The nanobody in this design run covered a patch of bacterial aspartate 1-decarboxylase where strands meet loops. The strands offered a few small hydrophobic side chains and positively charged arginines, while the neighboring loops were rich in glycine, serine and other short polar residues. All the structures and outcomes described here were predicted by a model, and none came from an experiment.

The target sequence: MFRKVLHSKIHQAVVTEARPDYQGSLTIDANLLDQCGMRAHDAILVANCETGARFETYIFSGDRGSGVIGVNGAAAHLAKPGHRIIIIHWAYLDAKEAESHTPSVLLMNSDNTIREIVHHDLDRV

The starting nanobody: QVQLQESGGGLVQAGGSLRLSCAASGNISSISFMGWYRQAPGKEREFVAGIYGRLIVYADSVKGRFTISRDNAKNTVYLQMNSLKPEDTAVYYCAARRESSLGNYWGQGTQVTVSS

Predicted starting complex, target first:
């Protein structure tokens, strides 16, 4: 049996641009992707801290070190520049994998630099 | 505990320019965001531009026409508004936020009116 569990999360990043006429995706600074094990084209859930909207999309890699968080396509109706968002990355793990998995959470400064990386056991609430 | 004072609003013809200022005072040592929102009659308040430490972010509707800047010595943020359109008519609010805070401190707002 596979369980859908938190793989990693980017907590309270600031949206820096919107491109409503582009392919639906979320562009993420590649430094952030590296630090939390997300990859281009992985599926993610986005939660908008300002409006409560939630939507699914996939990752485009953005310029390394730029701080870019770009909402593309239809997602541009659900999050705007200046909004803070939570980016949630899931994994599907069997029982053995789940026992050894430690999700990573990036706690963000308001300038989209990393303030802290938190690791915690899946059994904790 | 943070005071924000806006200035520079007014009436201007389409295609004209205005410069807004917002001076911050009080307990400002942990302020990590300063920026501008606007609200037209009957519409929701919307983000215009902001400075988040090293990042500068603009709403799509103003990109290329508006420029935000900051004088750290004066704790003042400026919004240079060029190529103004009637659609830019709104009350402009200065906002500031502490690191990791959910809420903003707000100024009282300054009216910008762009006539055709």
């Amino acid at each position: 049996m596979f369980r859908k569990v938190l793989h990693s999360k980017i907590h309270q990043a600031v949206v820096t641009e919107a491109r409503p006429d582009y392919q639906g995706s979320l562009t993420i600074d590649a430094n952030l992707l590296d630090q939390c094990g997300m990859r281009a084209h992985d599926a993610i859930l986005v939660a908008n801290c300002e409006t409560g909207a939630r939507f699914e999309t996939y990752i485009f890699s953005g310029d390394r070190g730029s701080g870019v968080i770009g909402v593309n396509g239809a997602a541009a109706h659900l999050a705007k520049p200046g909004h803070r968002i939570i980016i949630i990355h899931w994994a599907y793990l069997d029982a053995k994998e789940a026992e050894s998995h430690t999700p990573s959470v990036l706690l963000m400064n308001s300038d989209n630099t990393i303030r802290e990386i938190v690791h915690h056991d899946l059994d904790r609430v | 505990q943070v005071q924000l004072q806006e200035s520079g609003g007014g009436l201007v013809q389409a295609g004209g320019s205005l410069r807004l200022s917002c001076a911050a005072s009080g307990n400002i040592s942990s302020i990590s965001f300063m920026g501008w929102y606007r609200q037209a009659p009957g519409k929701e308040r919307e983000f215009v531009a902001g400075i988040y430490g090293r990042l500068i972010v603009y709403a799509d509707s103003v990109k290329g026409r508006f420029t935000i800047s900051r004088d750290n010595a004066k704790n003042t943020v400026y919004l240079q508004m060029n190529s103004l359109k009637p659609e830019d008519t709104a009350v402009y609010y200065c906002a500031a936020r502490r690191e990791s805070s959910l809420g903003n401190y707000w100024g009282q707002g300054t009216q910008v009116t762009v006539s055709s």

At the outset, the binder's CDR2 loop set Tyr52, Arg54, Leu55 and Val57 against the target, with framework residue Phe47 resting on target Pro81 and Gly82. Ser32 of CDR1 and Glu99 of CDR3 both hydrogen-bonded to target Ser110, and the CDR3 backbone did the same with target Arg84. Each step edited the best binder so far, called the parent, and was compared with it.

Step 1 combined Y52F in CDR2 with L102D in CDR3, and the modelled interaction got stronger. Tyr52 had lain against target Val14 and Ser110 and hydrogen-bonded to the Gly82 backbone. Phenylalanine, lacking the hydroxyl, gave up that bond but still touched all three. Asp102 kept leucine's backbone hydrogen bond to target Arg84 and brought a negative charge that may suit that neighbor. Binder Asp60 lost its contact with target Ala18. Neither edit could be credited separately, and both were carried forward.

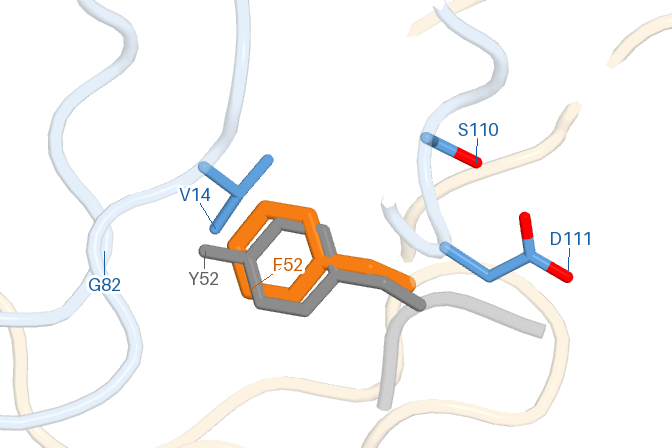
Y52F beside target Val14, Gly82 and Ser110, with the old side chain in gray, the new one in orange and target residues in blue. Here and below, any dashes link polar atoms that lie close in one sampled model; a bond that most other predictions lack is treated as absent in the text.

Step 2 tried L55Y in CDR2, which made the modelled interaction much weaker. Leu55 had nestled against target Asp111 and Asn112, whereas the tyrosine variant could not be placed on the target with confidence. A long, rigid ring may fit this loop less well than leucine does. The parent was kept.

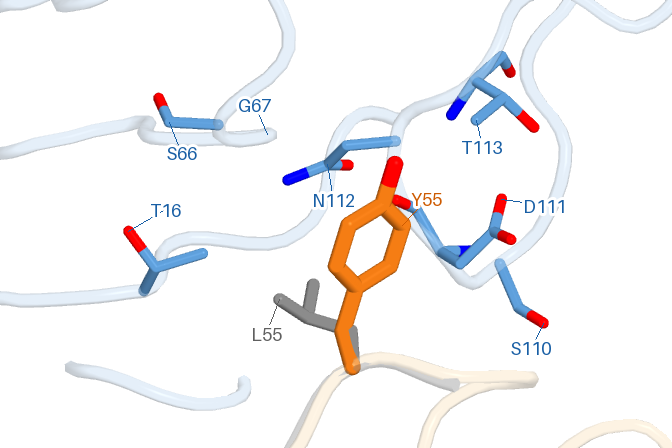
L55Y laid onto the parent's pose, near target Thr16, Asp111 and Asn112.

With F52P and L55G in step 3, the predicted interaction weakened sharply. The pair removed the ring lying on target Val14, Gly82 and Ser110 along with the leucine covering Asp111 and Asn112, and no reliable binding arrangement emerged. Proline restricts a backbone and glycine loosens it, so CDR2 may also have changed shape. Both edits were dropped.

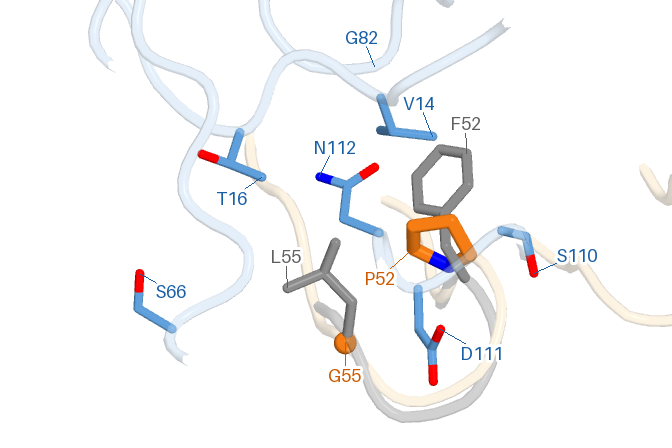
F52P and L55G overlaid on the parent's pose, with target Val14, Gly82, Asp111 and Asn112.

Step 4 paired S32Y with F52Y and gave a far weaker modelled interaction. In the parent, Ser32 only grazed target Ser110, which Phe52 also contacted. The variant's position was uncertain, so crowding around that serine by two enlarged side chains remained only a possibility. The parent stayed.

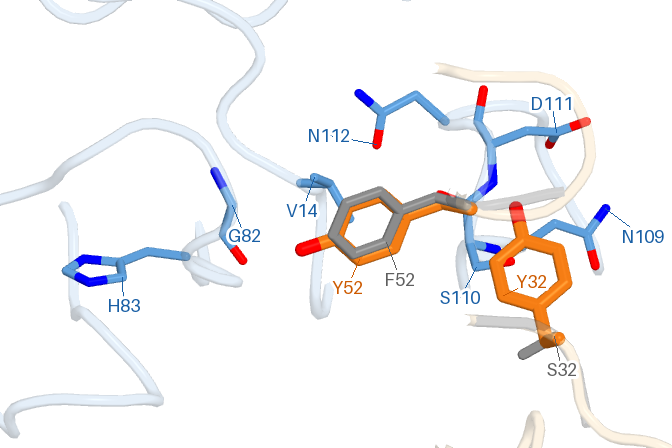
S32Y and F52Y placed on the parent's pose, around target Val14, Gly82 and Ser110.

R54Y and L55N came together in step 5, and the computed interaction became much weaker. Arg54 made only light contact with target Asp111 in this parent, though its positive charge complemented that acid. Tyrosine removed the charge, while asparagine put a polar amide where leucine had met Asp111 and Asn112. Either loss could have mattered, but there was no trustworthy pose to examine, and neither edit was kept.

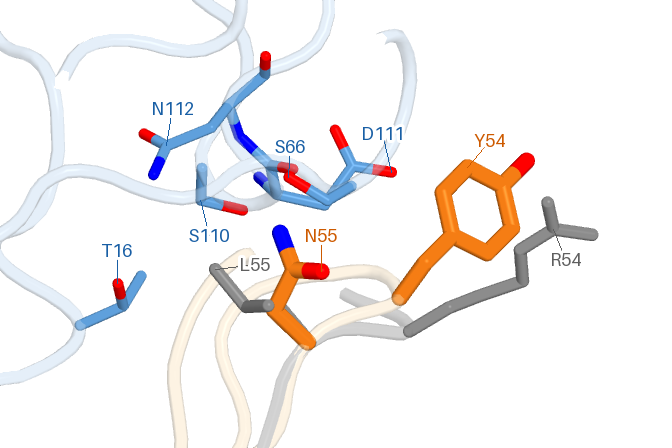
R54Y and L55N superimposed on the parent's pose, next to target Ser66, Asp111 and Asn112.

Step 6 made the single edit L55I, and the modelled interaction weakened greatly. Isoleucine still leaned on target Asp111 but lost leucine's contact with Asn112. The two side chains have the same atoms, with isoleucine branching closer to the backbone, which suggested that this site was sensitive to shape and that hydrophobicity alone was not enough. Leu55 remained.

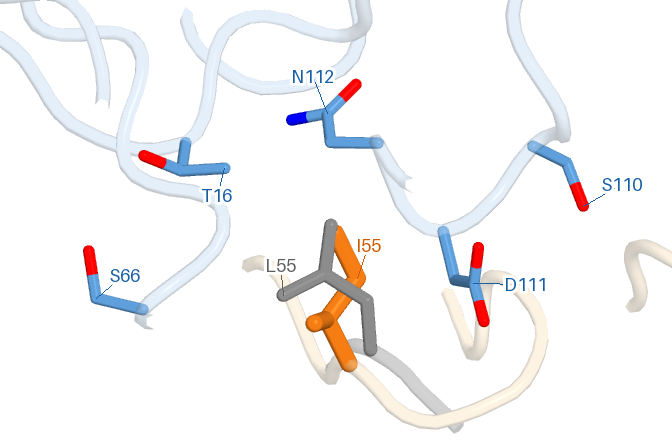
L55I with target Thr16, Asp111 and Asn112.

In step 7, F52L left the predicted interaction far weaker and was discarded. Phe52 had spread its flat ring across target Val14, Gly82 and Ser110, and with leucine there the model found no convincing way to seat the binder. A smaller, branched side chain probably could not cover the same surface.

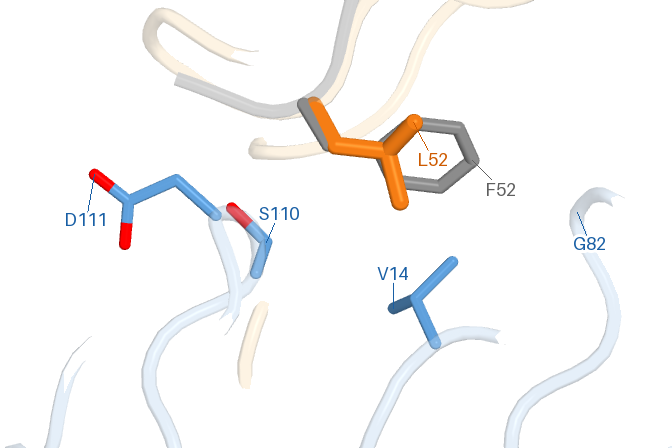
F52L facing target Val14, Gly82 and Ser110.

Step 8 introduced S32G in CDR1, and the modelled interaction became much stronger. Serine and glycine each just brushed target Ser110, so the contacts did not explain the gain. Glycine has no side chain and allows backbone angles that other residues resist, which may have helped the loop settle beside the target. Gly32 became part of the parent.

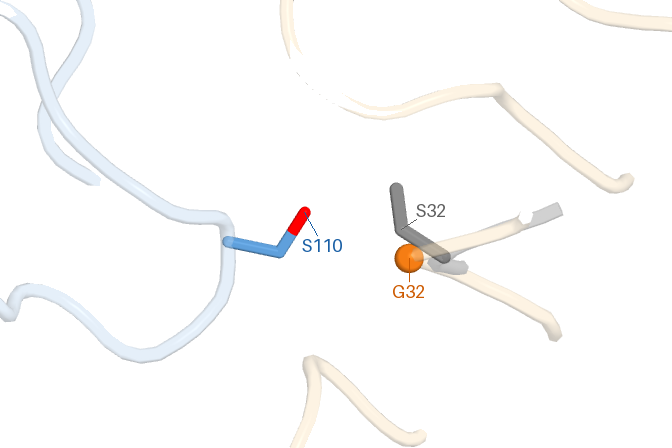
S32G next to target Ser110.

Step 9 joined F33Q in CDR1 to L55H, with a much weaker computed interaction as the result. Phe33 had hardly reached target Ser110, but its ring may have supported the binder's own loops. Histidine put a polar ring in place of the leucine lying against target Asp111 and Asn112. The complex could not be modelled confidently, the two effects could not be separated, and the variant was set aside.

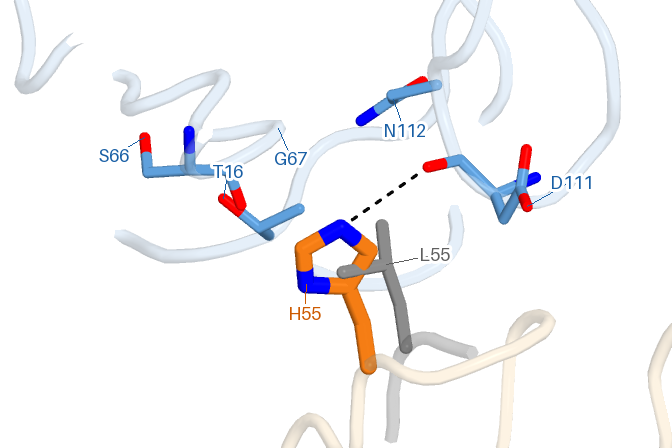
L55H among target Thr16, Gly67, Asp111 and Asn112.

E99Y, the CDR3 edit of step 10, weakened the modelled interaction severely. Glu99 had rested on target Asn109 and hydrogen-bonded to both the backbone and side chain of Ser110. A carboxylate can accept several hydrogen bonds at once, an arrangement that tyrosine's single hydroxyl on a bulky ring was unlikely to reproduce. The variant had no dependable placement, and glutamate was retained.

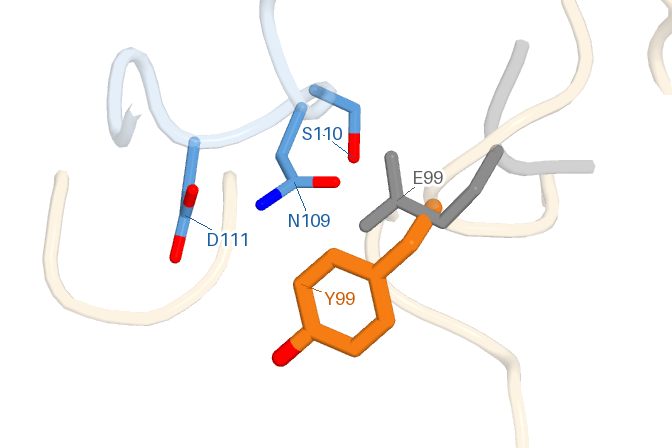
E99Y alongside target Asn109, Ser110 and Asp111.

Step 11 changed adjacent CDR3 residues with S100G and S101A, and the predicted interaction strengthened. Position 100 skimmed target Arg115 both before and after. Ser101 had only a marginal contact with target Arg84 in the parent, whereas Ala101 hydrogen-bonded to it through the backbone, as serine had in the starting design. Since that bond needs no particular side chain, the pair may have worked by adjusting the loop's conformation. Both edits joined the parent.

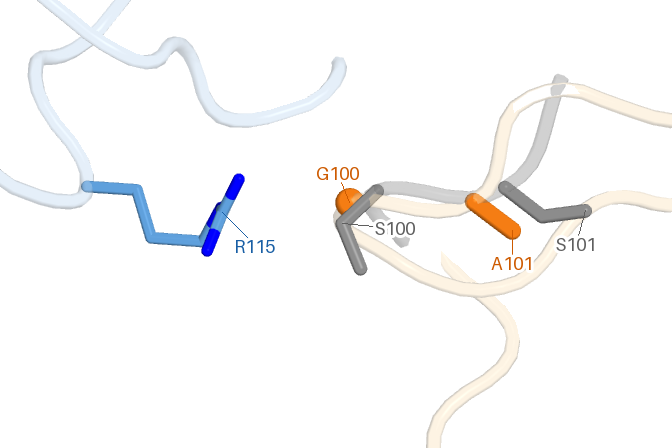
S100G and S101A with target Arg115.

After G53S and L55F in step 12, the modelled interaction was far weaker. Ser53 pressed on target Asp111, which glycine had scarcely touched, and Phe55 reached target Thr16 and Gly67 as well as Asp111 and Asn112. Binder Gly32 and Arg54 gained hydrogen bonds to target Ser110 and Asp111, respectively, while binder Val57 lost its contact with Thr16. The larger ring may have displaced Val57, but the added contacts gave little warning of such a drop. The parent was unchanged.

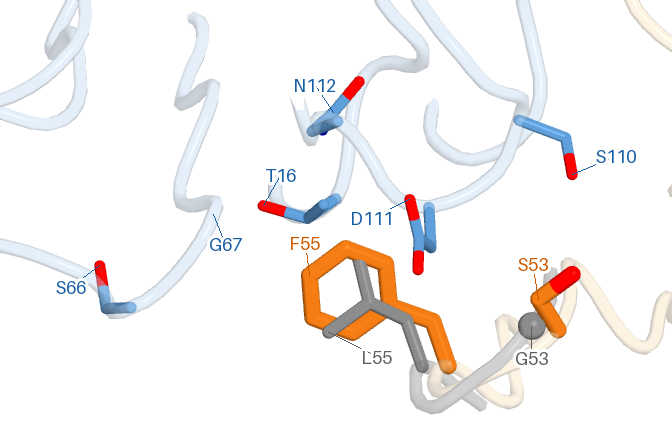
G53S and L55F near target Thr16, Gly67, Asp111 and Asn112.

Step 13 applied F52Y and D102L, restoring two starting residues, and the computed interaction got much weaker. Tyrosine touched target Val14 and Ser110 just as phenylalanine did in this parent. Leu102 preserved the backbone bond to target Arg84 but lost the hydrogen bond that Asp102 had by now formed with target Gln12, and binder Glu99 no longer packed against Ser110. This hinted at a role for the aspartate, although the paired change could not establish it. Phe52 and Asp102 stayed.

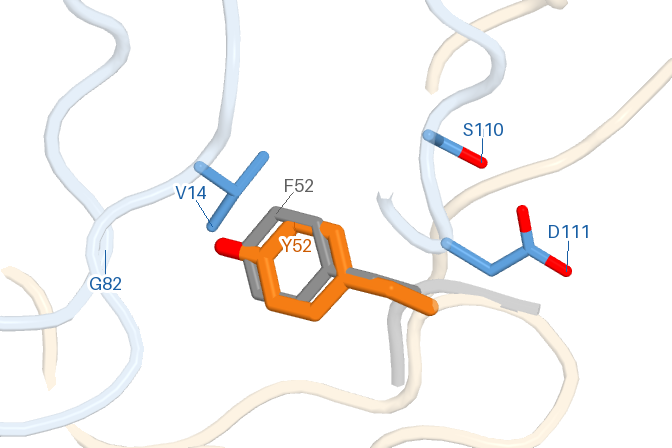
F52Y by target Val14, Gly82 and Ser110.

The edit in step 14 was F52W, and it produced a far weaker modelled interaction. Tryptophan kept an aromatic surface at the position facing target Val14 and Ser110, yet the prediction did not settle on a credible complex. Taken with the leucine result, this suggested a site suited to a single flat ring, with too little room for a double one. The edit was not adopted.

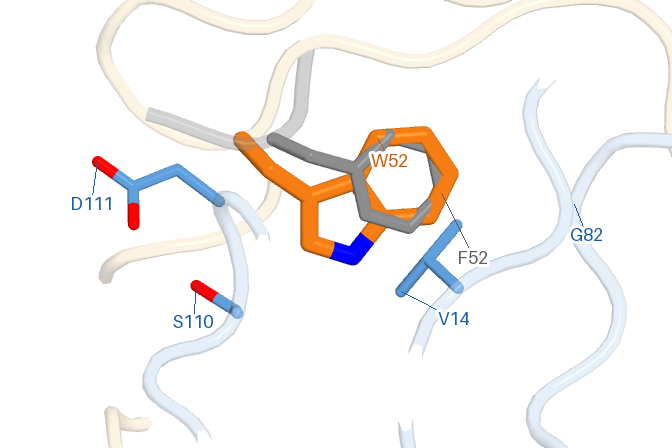
F52W shown with target Val14, Gly82 and Ser110.

Step 15 combined L55Y with A101P, and the predicted interaction fell off steeply. Leu55 had covered target Asp111 and Asn112, and the Ala101 backbone had bonded to target Arg84, but the variant's contacts were too uncertain to read. Proline might have distorted CDR3. However, L55Y alone had already caused a large loss in an earlier parent, so little could be learned about proline here. Neither edit went forward.

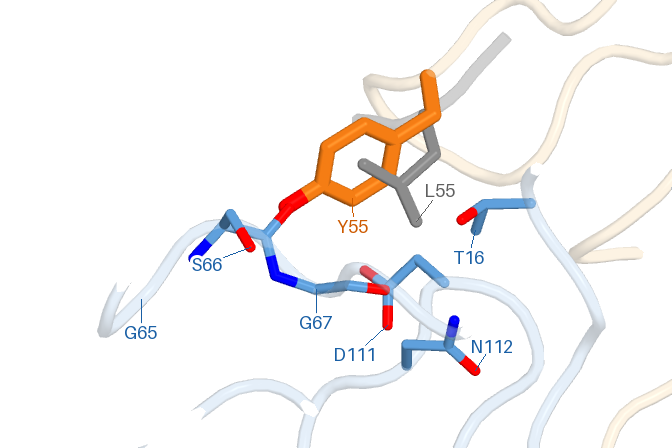
L55Y beside target Thr16, Ser66, Asp111 and Asn112.

In step 16, G32S and D102Q made the modelled interaction weaker. Ser32 gained a hydrogen bond to target Ser110, while binder Glu99 lost its packing against that same residue. Gln102 reproduced aspartate's bonds to target Gln12 and Arg84 without the negative charge. The loss agreed with the earlier preference for glycine at position 32, though the missing charge may also have contributed. The parent was retained.

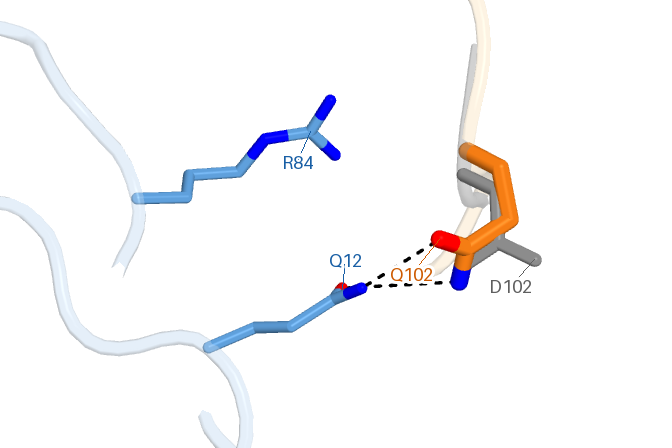
D102Q with target Gln12 and Arg84.

Step 17 brought G100D and A101T, and the computed interaction weakened. Neither new residue held a steady contact with the target, so the light touch on Arg115 and position 101's backbone bond to Arg84 both disappeared. Binder Asp102 also lost its bond to target Gln12, although the Glu99 backbone gained one to Arg115. The larger side chains seemed to have shifted CDR3, and both were rejected.

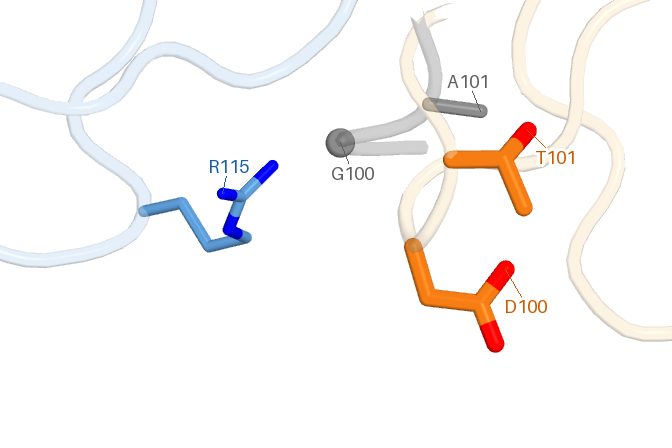
G100D and A101T shown with target Arg115.

The best design overall was the one from step 11, carrying S32G, Y52F, S100G, S101A and L102D. Its modelled interaction was much stronger than the starting nanobody's, and its interface was predicted with confidence.

The final sequence: QVQLQESGGGLVQAGGSLRLSCAASGNISSIGFMGWYRQAPGKEREFVAGIFGRLIVYADSVKGRFTISRDNAKNTVYLQMNSLKPEDTAVYYCAARREGADGNYWGQGTQVTVSS

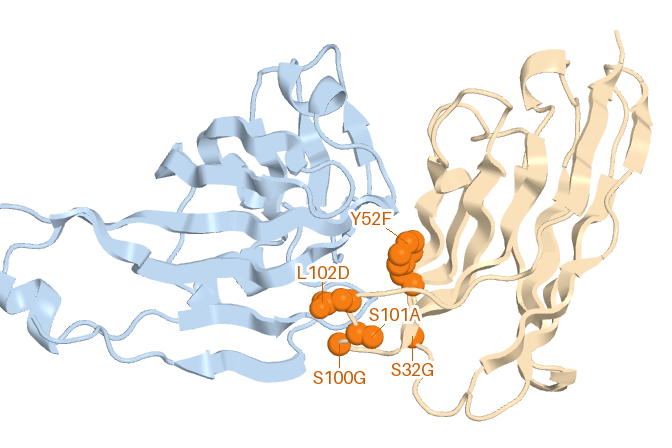
The whole final complex, with the target in pale blue, the binder in pale orange and the side chains that differ from the start as orange spheres.

For this target, the predictions favored closely fitted hydrophobic side chains in CDR2: phenylalanine at binder position 52 against target Val14 and Ser110, and leucine at 55 against Asp111 and Asn112. Around them, binder Arg54 formed a salt bridge with target Asp111 and hydrogen-bonded to the Gly65 backbone. Binder Phe47 and Val57 shared target Pro81, though neither was ever edited to test its importance.

In CDR3, the predictions favored acids flanking small residues. Glu99 held target Ser110, Asp102 reached Gln12, and Gly100 and Ala101 lay between them, with the backbone at 101 and 102 bonding to Arg84. Binder Arg97 also sat against Arg84, a pairing of like charges that went untested. In CDR1, glycine at 32 gave the one gain traceable to a single edit.

The clearest things to avoid were leucine or tryptophan at 52, isoleucine or tyrosine at 55, and tyrosine at 99, each of which sharply weakened the modelled interaction on its own. Paired edits argued more tentatively against added bulk at 32, 100 and 101, or a neutral residue at 102. Extra contacts did not guarantee a gain, and the predictions appeared to favor side chains of just the size and shape that each spot could hold.